# Reading a minibinder's interface with fowlpox FPV248

The target, the uncharacterized Fowlpox virus protein FPV248: MEIKVESINNNFCKLSYEDIEIIMMKENEYINATRLCSSRGRDILDWMSKESSVELINELDRINRSCNDYYDYRGIVLNVVSDSETSELYVHRDLILHISHWISPLFSLKVVKFINSYIQDSYQLEYELIHKKSLMDQLKEIILLNDDNNM

The starting minibinder, 92 residues long: NDSGTTRYFGYLVPDDDDDDDGIITQIAKVRLPGGTDVTLTITADLDDGDIVVDVDPDDPDIVITVDVTMERDPINPDAYLYRIVLTWRRRR

Computed backbone of the complex, before any changes:
Amino acid sequence: MEIKVESINNNFCKLSYEDIEIIMMKENEYINATRLCSSRGRDILDWMSKESSVELINELDRINRSCNDYYDYRGIVLNVVSDSETSELYVHRDLILHISHWISPLFSLKVVKFINSYIQDSYQLEYELIHKKSLMDQLKEIILLNDDNNM
Amino acid sequence: NDSGTTRYFGYLVPDDDDDDDGIITQIAKVRLPGGTDVTLTITADLDDGDIVVDVDPDDPDIVITVDVTMERDPINPDAYLYRIVLTWRRRR
Repeated sequence: MEIKVESINNNFCKLSYEDIEIIMMKENEYINATRLCSSRGRDILDWMSKESSVELINELDRINRSCNDYYDYRGIVLNVVSDSETSELYVHRDLILHISHWISPLFSLKVVKFINSYIQDSYQLEYELIHKKSLMDQLKEIILLNDDNNM
Repeated sequence: NDSGTTRYFGYLVPDDDDDDDGIITQIAKVRLPGGTDVTLTITADLDDGDIVVDVDPDDPDIVITVDVTMERDPINPDAYLYRIVLTWRRRR
């Protein structure tokens, strides 16, 4: 397990992997792109101004609006007002690799390793929850049988 | 080039230290099509449910009208959703 997860408060967490720190909204898993870029000496507004980035954001918005009413309400890029550590621009997680590659190819490789580790941890947790639920179902059956016998 | 509408979505989460008066102020920067940077001063009054956005474009020939709304997030009761619509044009 190479990722450290630290809750900042009820709404934000910090994910640490090697020398990368990512601040994430808990509700929607949007990523603080302002801090991601500034930690590497870049300005998120420079990336967002590129024609290719505008096309990406518009296409992602179109896809998400057709699949989920939630994204019609919130947008792909959010300006977050909170305390100084968690404020500024957050983006949909599907944009993170595009932003990271723009920062540098080497940085994007680290981000890919981070994402793969995060996904694998999520699968492992889901598997354990499914197994725990099945055990609880089995225990309920055993308890019911014992009640009939009245021990 | 000479005019447009740009929409920004926002999310506001009060800090525990944003205490007794319920007023939050933050400065944000956005970039319009055509490259003009705009400084936004966002002021939210959480007790009244009101939000005001003052704009300052870095090009004096750009005129901006602001429409802003805020409502409580139906999913996260500690948070607010806001939307800013900038209607901008170049002065003749």

The binder's first strand pairs with a target strand through backbone hydrogen bonds to target Asn79 and Val81. Around this seam, the target offers Phe12, Met25 and Leu78 for hydrophobic packing, and Glu27, Arg74 and Asp83 as charges. All structures and binding effects here are computed rather than measured, and may be mistaken.

Each mutant is compared with the parent, the best design so far. Swapped residues always belong to the binder, and the partners they touch to the target.

## The pairing strand and nearby loops

The first mutant changes aspartate 73 to arginine, isoleucine 75 to tyrosine and asparagine 76 to lysine. In the parent, these respectively form a salt bridge with Arg74, touch Tyr70 and hydrogen-bond to Asn11. Predicted affinity is severely compromised, and no reliable binding position emerges. Added positive charge near target Arg74 may contribute.

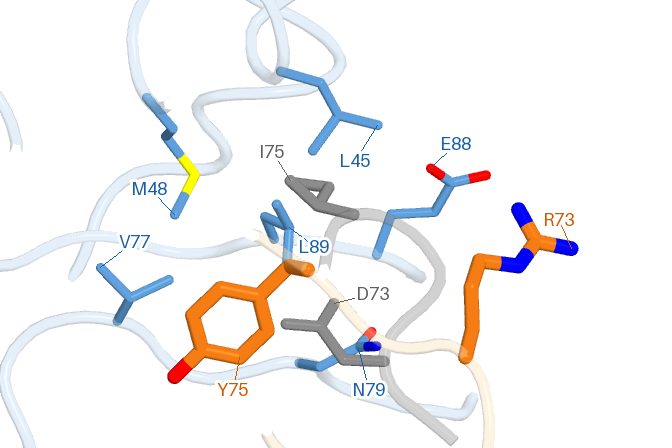
Isoleucine 75 to tyrosine and aspartate 73 to arginine near target Leu45, Val77 and Glu88, with the parent overlaid on the new pose (old side chains gray, new orange, target blue). In every panel, a dashed line is a polar contact in that particular model; only those that persist from model to model count as bonds in the text.

Next come tyrosine 11 to arginine, isoleucine 42 to tryptophan, glutamate 71 to valine and asparagine 76 to tyrosine. Tyr11 touches Met25 and Glu27, Asn76 bonds to Asn11, and the others only graze the target. The modelled interaction suffers badly. The binder's placement becomes uncertain, so contacts cannot tell us why.

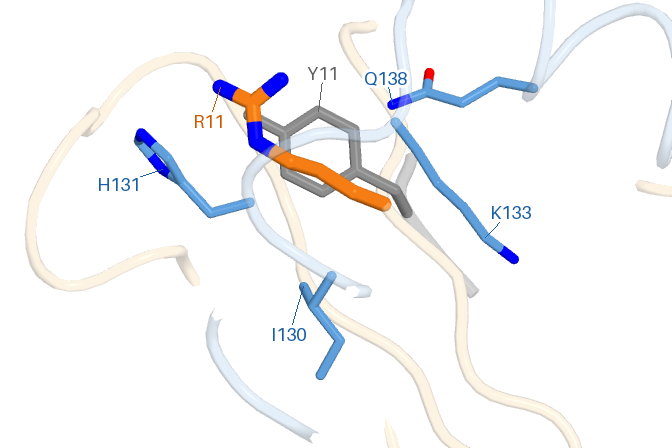
Tyrosine 11 to arginine near target Ile130, His131 and Lys133, with the parent overlaid on the new pose.

Consider leucine 12 to isoleucine, at a position resting against Val81. Predicted affinity is neither raised nor lowered appreciably, so the parent stays. Ile12 also touches Val81, suggesting that either hydrophobic shape serves.

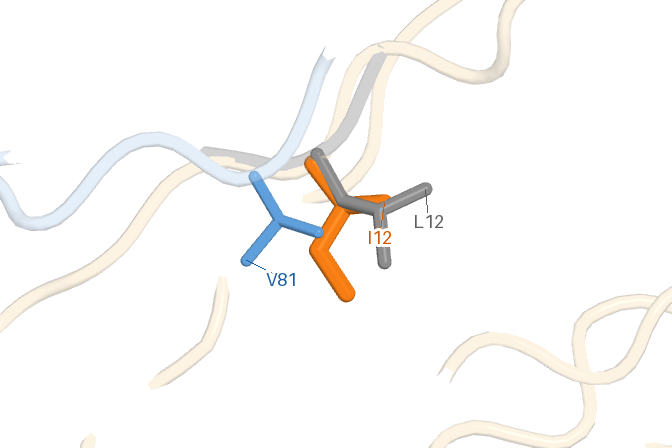
Leucine 12 to isoleucine beside target Val81.

Now take valine 13 to tyrosine, aspartate 16 to leucine and aspartate 17 to alanine. Val13 lies against Asn11 and Phe12, while neither aspartate has a lasting partner. The predicted grip is tighter, and this mutant becomes the parent. Tyr13 additionally reaches Val80 and Ser82, and Ala17 touches Ser82. Leu16 meets Asn9, Phe12 and Ser82 and forms a backbone hydrogen bond with Asp83. Covering Phe12 and removing negative charge near Asp83 plausibly both help.

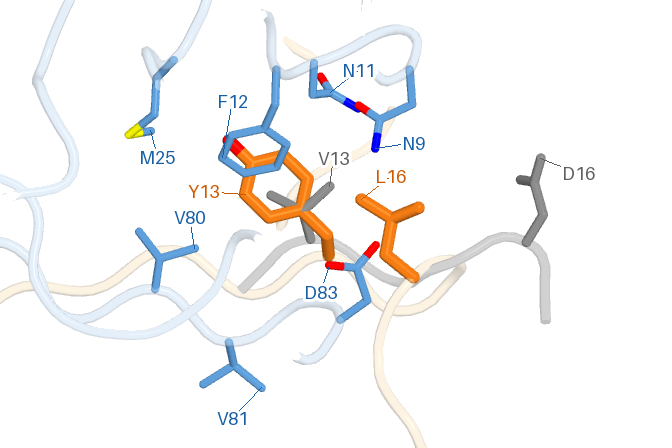
Valine 13 to tyrosine and aspartate 16 to leucine among target Asn9, Phe12, Val80 and Asp83.

Binder Asp73 sits near the similarly charged Glu27. Should we change aspartate 73 to lysine, predicted affinity holds about steady, and the swap is dropped. Lys73 forms salt bridges with Glu27 and Asp72, which perhaps only repay the cost of displacing water.

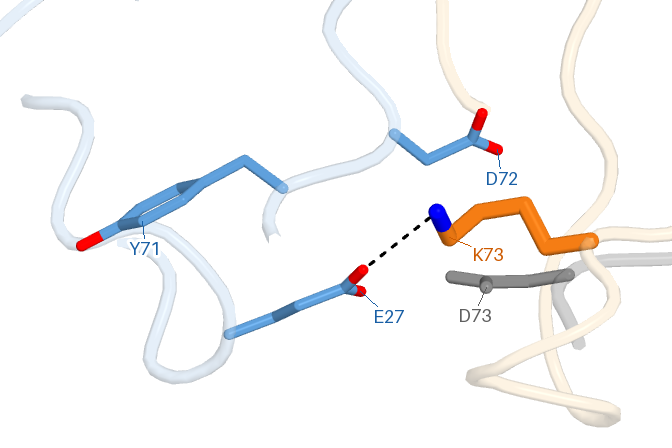
Aspartate 73 to lysine beside target Glu27, Tyr71 and Asp72.

## Around target Phe12, Met25 and Val81

This mutant combines tyrosine 13 to glutamate, leucine 16 to asparagine and tyrosine 82 to threonine. Tyr13 and Leu16 cover Phe12, and Tyr82 hydrogen-bonds to Asn79. Computed affinity is heavily compromised. The binder shifts, positions 11 and 13 lose their backbone bonds to Val81, and Thr82 has no stable partner. Polar side chains probably suit the Phe12 patch poorly, though the swaps cannot be separated.

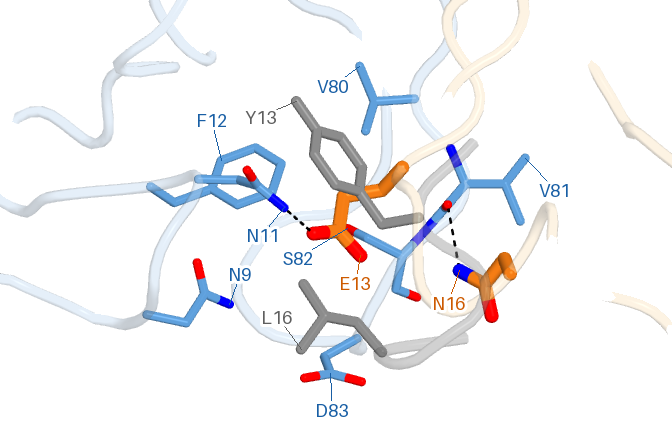
Tyrosine 13 to glutamate and leucine 16 to asparagine near target Asn11, Phe12 and Val81.

Changing tyrosine 13 to valine alone removes the ring that spans Asn11, Phe12, Val80 and Ser82. The predicted interaction suffers. Val13 keeps its backbone bond but misses Val80 and Ser82, and binder Leu16 slips off Phe12 and Ser82. Tyrosine thus appears both to cover more surface and to support the neighboring loop.

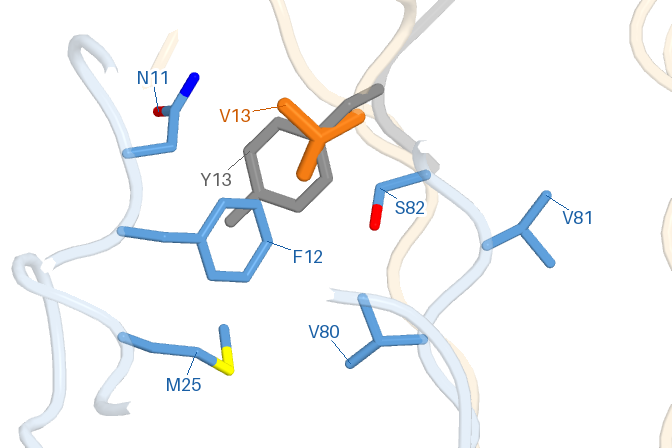
Tyrosine 13 to valine among target Asn11, Phe12, Val80 and Ser82.

Consider phenylalanine 9 to tryptophan, tyrosine 11 to serine, arginine 31 to histidine and aspartate 78 to threonine. Phe9 touches Tyr73, Arg74 and Gly75; Tyr11 touches Met25 and Leu78; Arg31 meets Ser49; and Asp78 meets Asn11. Expected affinity is lowered. Backbone pairing survives, but Trp9 loses Tyr73 and Ser11 loses both packing partners, suggesting that the seam needs side-chain support.

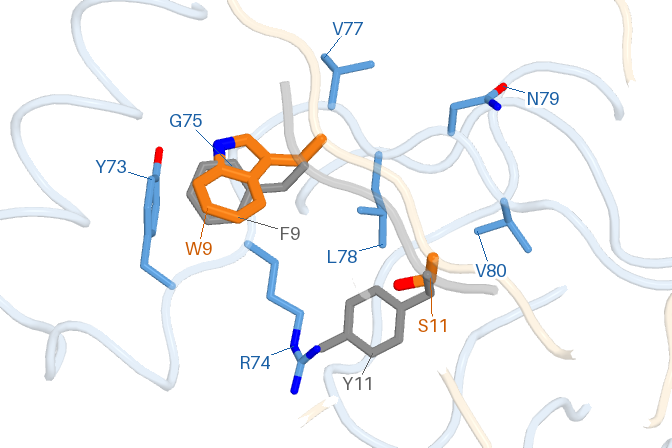
Phenylalanine 9 to tryptophan and tyrosine 11 to serine near target Tyr73, Arg74 and Leu78.

Next are tyrosine 13 to valine, leucine 16 to asparagine, glutamine 26 to phenylalanine and tyrosine 82 to phenylalanine. The first two positions cover Phe12, Gln26 touches Val81, and Tyr82 bonds to Asn79. The modelled grip is looser. The binder moves, Val13 leaves Phe12, and Asn16 and Phe82 make no lasting contact. Losing the Phe12 anchor is one likely cause.

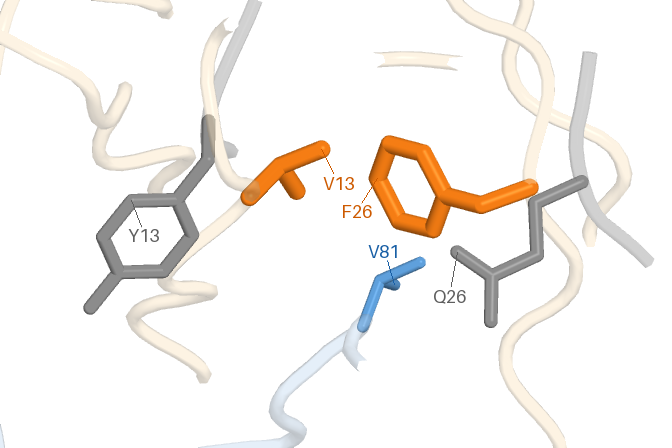
Tyrosine 13 to valine and glutamine 26 to phenylalanine beside target Val81, with the parent overlaid on the new pose.

Another mutant carries leucine 12 to isoleucine and glutamine 26 to threonine, both against Val81, plus tyrosine 13 to valine and leucine 16 to aspartate, both against Phe12. With these swaps, affinity is expected to fall. The Val81 contacts persist, but Val13 covers less and Asp16 disengages, again pointing to the Phe12 patch.

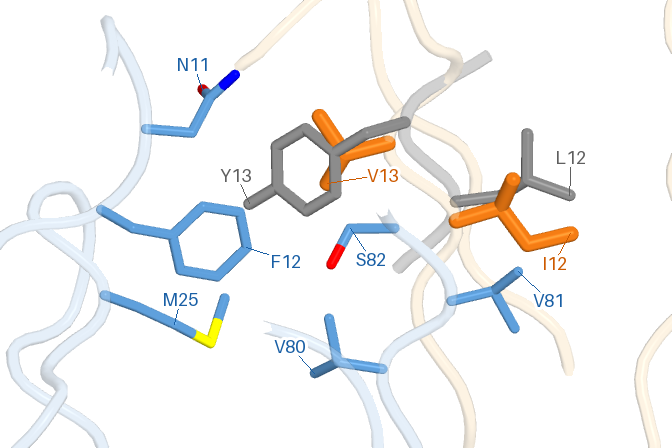
Tyrosine 13 to valine and leucine 12 to isoleucine near target Phe12, Val80 and Val81.

## Target Asn79 and the interface rim

Here the swaps are arginine 7 to methionine, glycine 10 to asparagine, tyrosine 11 to leucine and asparagine 76 to tyrosine. Arg7 has no regular partner, Gly10 grazes Asn79, Tyr11 touches Met25 and Leu78, and Asn76 bonds to Asn11 and Glu27. Predicted affinity is compromised. Asn10 bonds to Asn79, Tyr76 bonds to Asn28 and Arg74, and Leu11 trades its packing partners for Val80. With so much gained, the contacts do not clearly explain the decline.

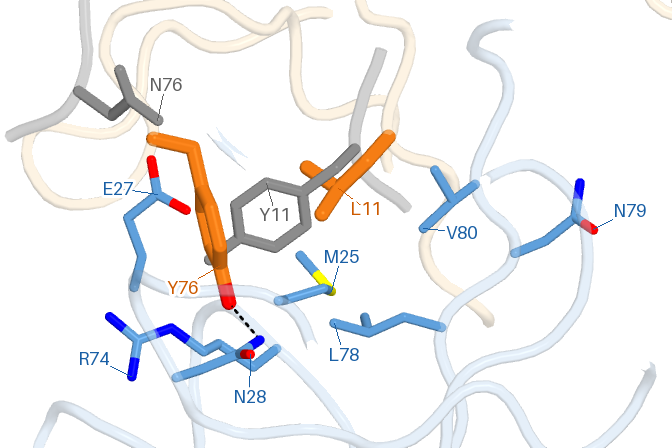
Tyrosine 11 to leucine and asparagine 76 to tyrosine among target Met25, Asn28, Arg74 and Val80.

Arginine 7 to methionine now accompanies glycine 10 to proline, beside Asn79, and leucine 16 to asparagine, on Phe12. The computed interaction suffers greatly, leaving no dependable pose. Proline lacks an amide hydrogen and constrains the backbone, so it may distort the pairing strand, although losing Leu16 could also matter.

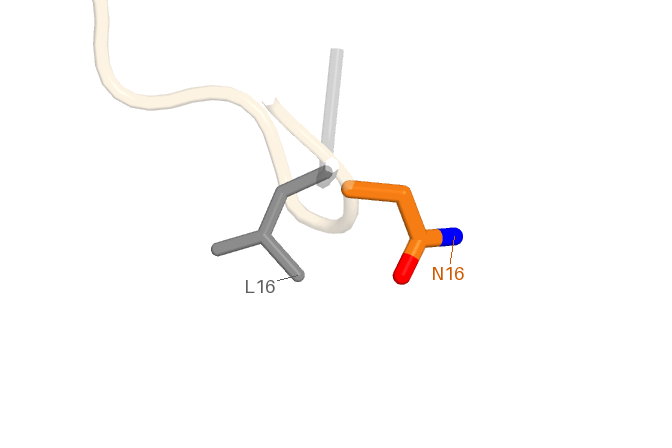
Leucine 16 to asparagine, with the parent overlaid on the new pose and no target residue near enough to draw.

Consider glycine 10 to serine, arginine 31 to histidine and arginine 83 to glutamate. Gly10 skims Asn79, Arg31 touches Ser49, and Arg83 has no steady partner. Predicted affinity is lowered. Ser10 bonds to Asn79 and His31 adds Val54, while binder Tyr82 loses its bond to the Asn79 backbone. No clear cause stands out.

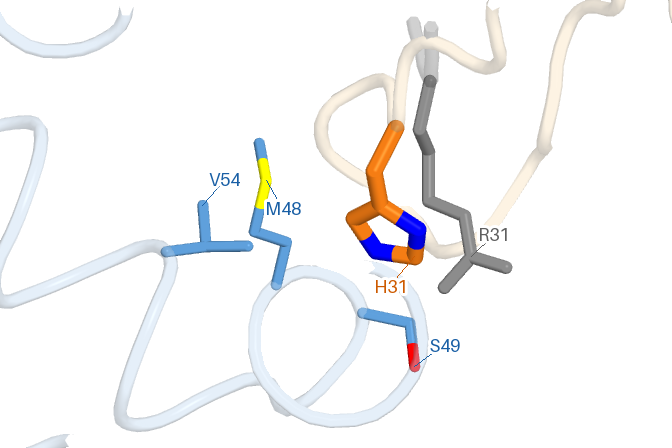
Arginine 31 to histidine near target Met48, Ser49 and Val54.

Alanine 17 to methionine lengthens a side chain that touches Ser82. The predicted grip is scarcely tighter or looser, and alanine stays. Met17 also reaches Val81, but restraining its flexible chain may offset the gain.

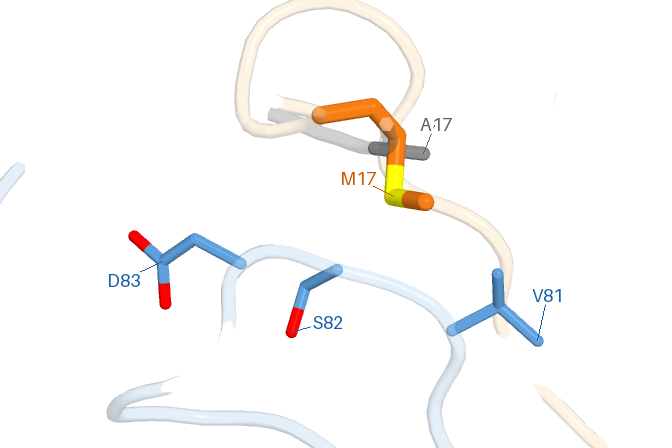
Alanine 17 to methionine beside target Val81, Ser82 and Asp83.

Aspartate 78 to asparagine neutralizes a residue that hydrogen-bonds to Asn11. With this swap, computed affinity holds roughly steady, and the parent stands. Asn78 lets go of the target, so that bond seems dispensable.

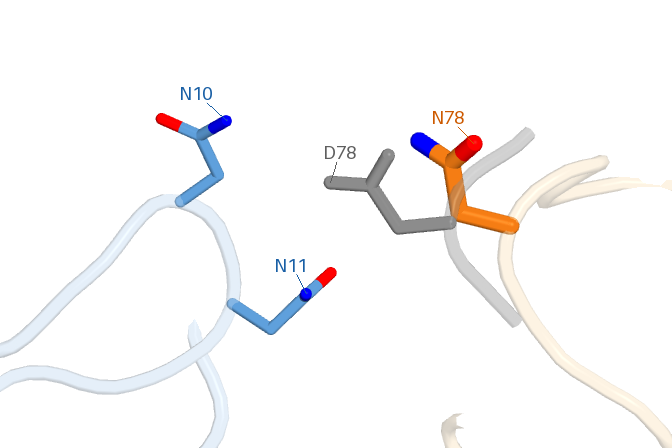
Aspartate 78 to asparagine near target Asn10 and Asn11.

## Side chains along the seam

Glycine 10 to threonine adds a side chain where the binder just brushes Asn79. Predicted affinity is essentially unaltered, and glycine stays. Thr10 rests against Asn79 while binder Tyr82 loses its bond to that residue's backbone, possibly an even trade.

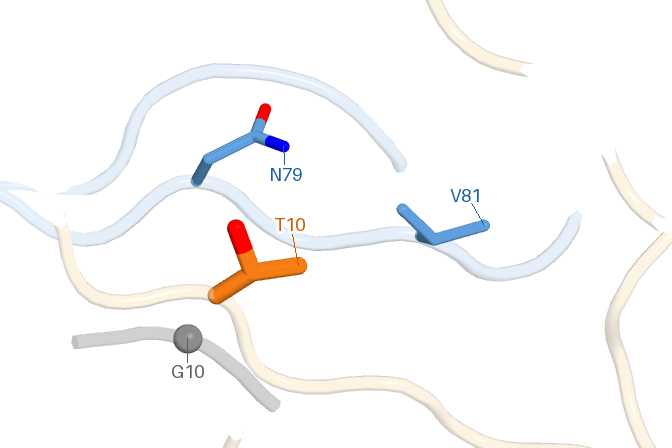
Glycine 10 to threonine beside target Asn79 and Val81.

Tyrosine 11 to isoleucine replaces the ring lying on Met25 and Leu78. The modelled interaction benefits, making this the parent. Ile11 keeps Leu78 and the backbone bonds to Asn79 and Val81, but gives up Met25. No added contact explains the gain; isoleucine's branching near the backbone favors strands and may steady the pairing.

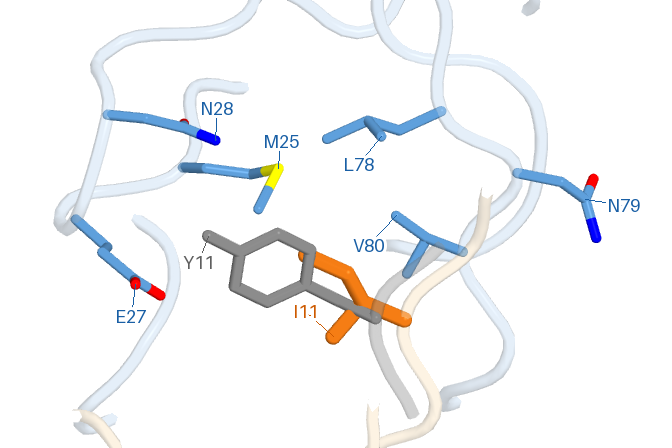
Tyrosine 11 to isoleucine among target Met25, Leu78, Asn79 and Val80.

Consider leucine 12 to glutamine, at the contact with Val81. Expected affinity is lowered. Gln12 still touches Val81, but binder Gln26 loses it and binder Ala17 loses Ser82. A polar amide probably covers this hydrophobic spot less well than leucine or isoleucine.

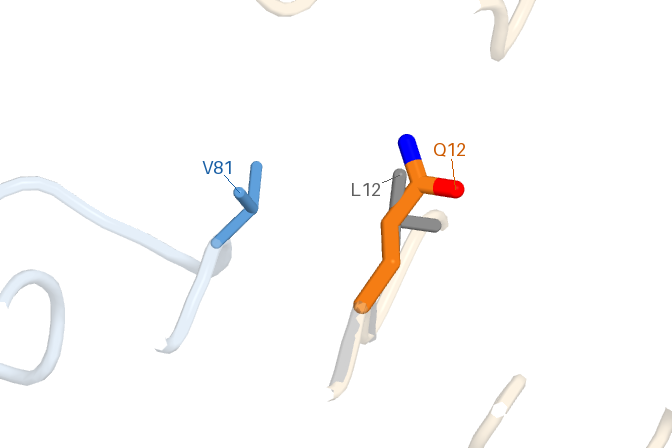
Leucine 12 to glutamine beside target Val81.

Now combine tyrosine 8 to isoleucine, leucine 12 to isoleucine, alanine 28 to isoleucine and tyrosine 82 to phenylalanine. Tyr8 has no lasting partner, Leu12 touches Val81, Ala28 grazes Asn79, and Tyr82 bonds to Asn79 and touches Val81. The predicted grip is tighter, and all four swaps are kept. Ile28 now rests on Asn79 and Ile8 brushes it. Ile12 and Phe82 retain Val81, though the tyrosine's hydrogen bonds are gone. Closer packing and strand-favoring residues may explain the gain, but no single swap can claim it.

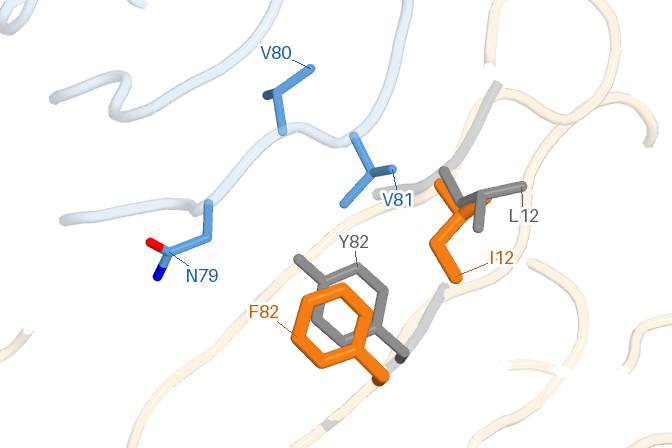
Tyrosine 82 to phenylalanine and leucine 12 to isoleucine beside target Asn79, Val80 and Val81.

## What the target wants

That mutant is the best overall, with a confidently modelled interface and far better predicted binding than the start. It carries Ile8, Ile11, Ile12, Tyr13, Leu16, Ala17, Ile28 and Phe82.

Its sequence: NDSGTTRIFGIIYPDLADDDDGIITQIIKVRLPGGTDVTLTITADLDDGDIVVDVDPDDPDIVITVDVTMERDPINPDAYLFRIVLTWRRRR

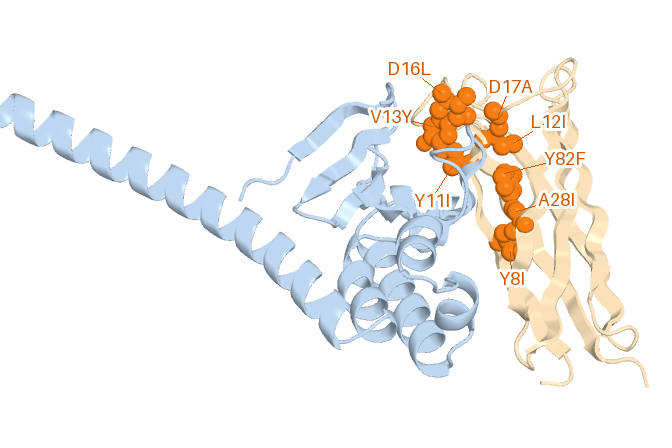
The final complex, with the target pale blue, the binder pale orange and side chains that differ from the start as orange spheres.

The predictions favor a binder strand whose positions 9, 11 and 13 pair with the backbone of target Asn79 and Val81. Single swaps support isoleucine at 11 against Leu78, leucine or isoleucine at 12 against Val81, and tyrosine at 13 reaching from Phe12 to Ser82. Combined swaps support hydrophobic side chains at 16 over Phe12, at 28 over Asn79 and at 82 beside Val81.

The predictions argue against glutamine at 12 and a smaller residue at 13. Less directly, they disfavor polar replacements at 11, 13 and 16, proline in the pairing strand, and several added positive charges near target Arg74. Extra salt bridges at the rim bring little predicted benefit, so the priority is an intact backbone seam with well-fitted, largely hydrophobic side chains around it.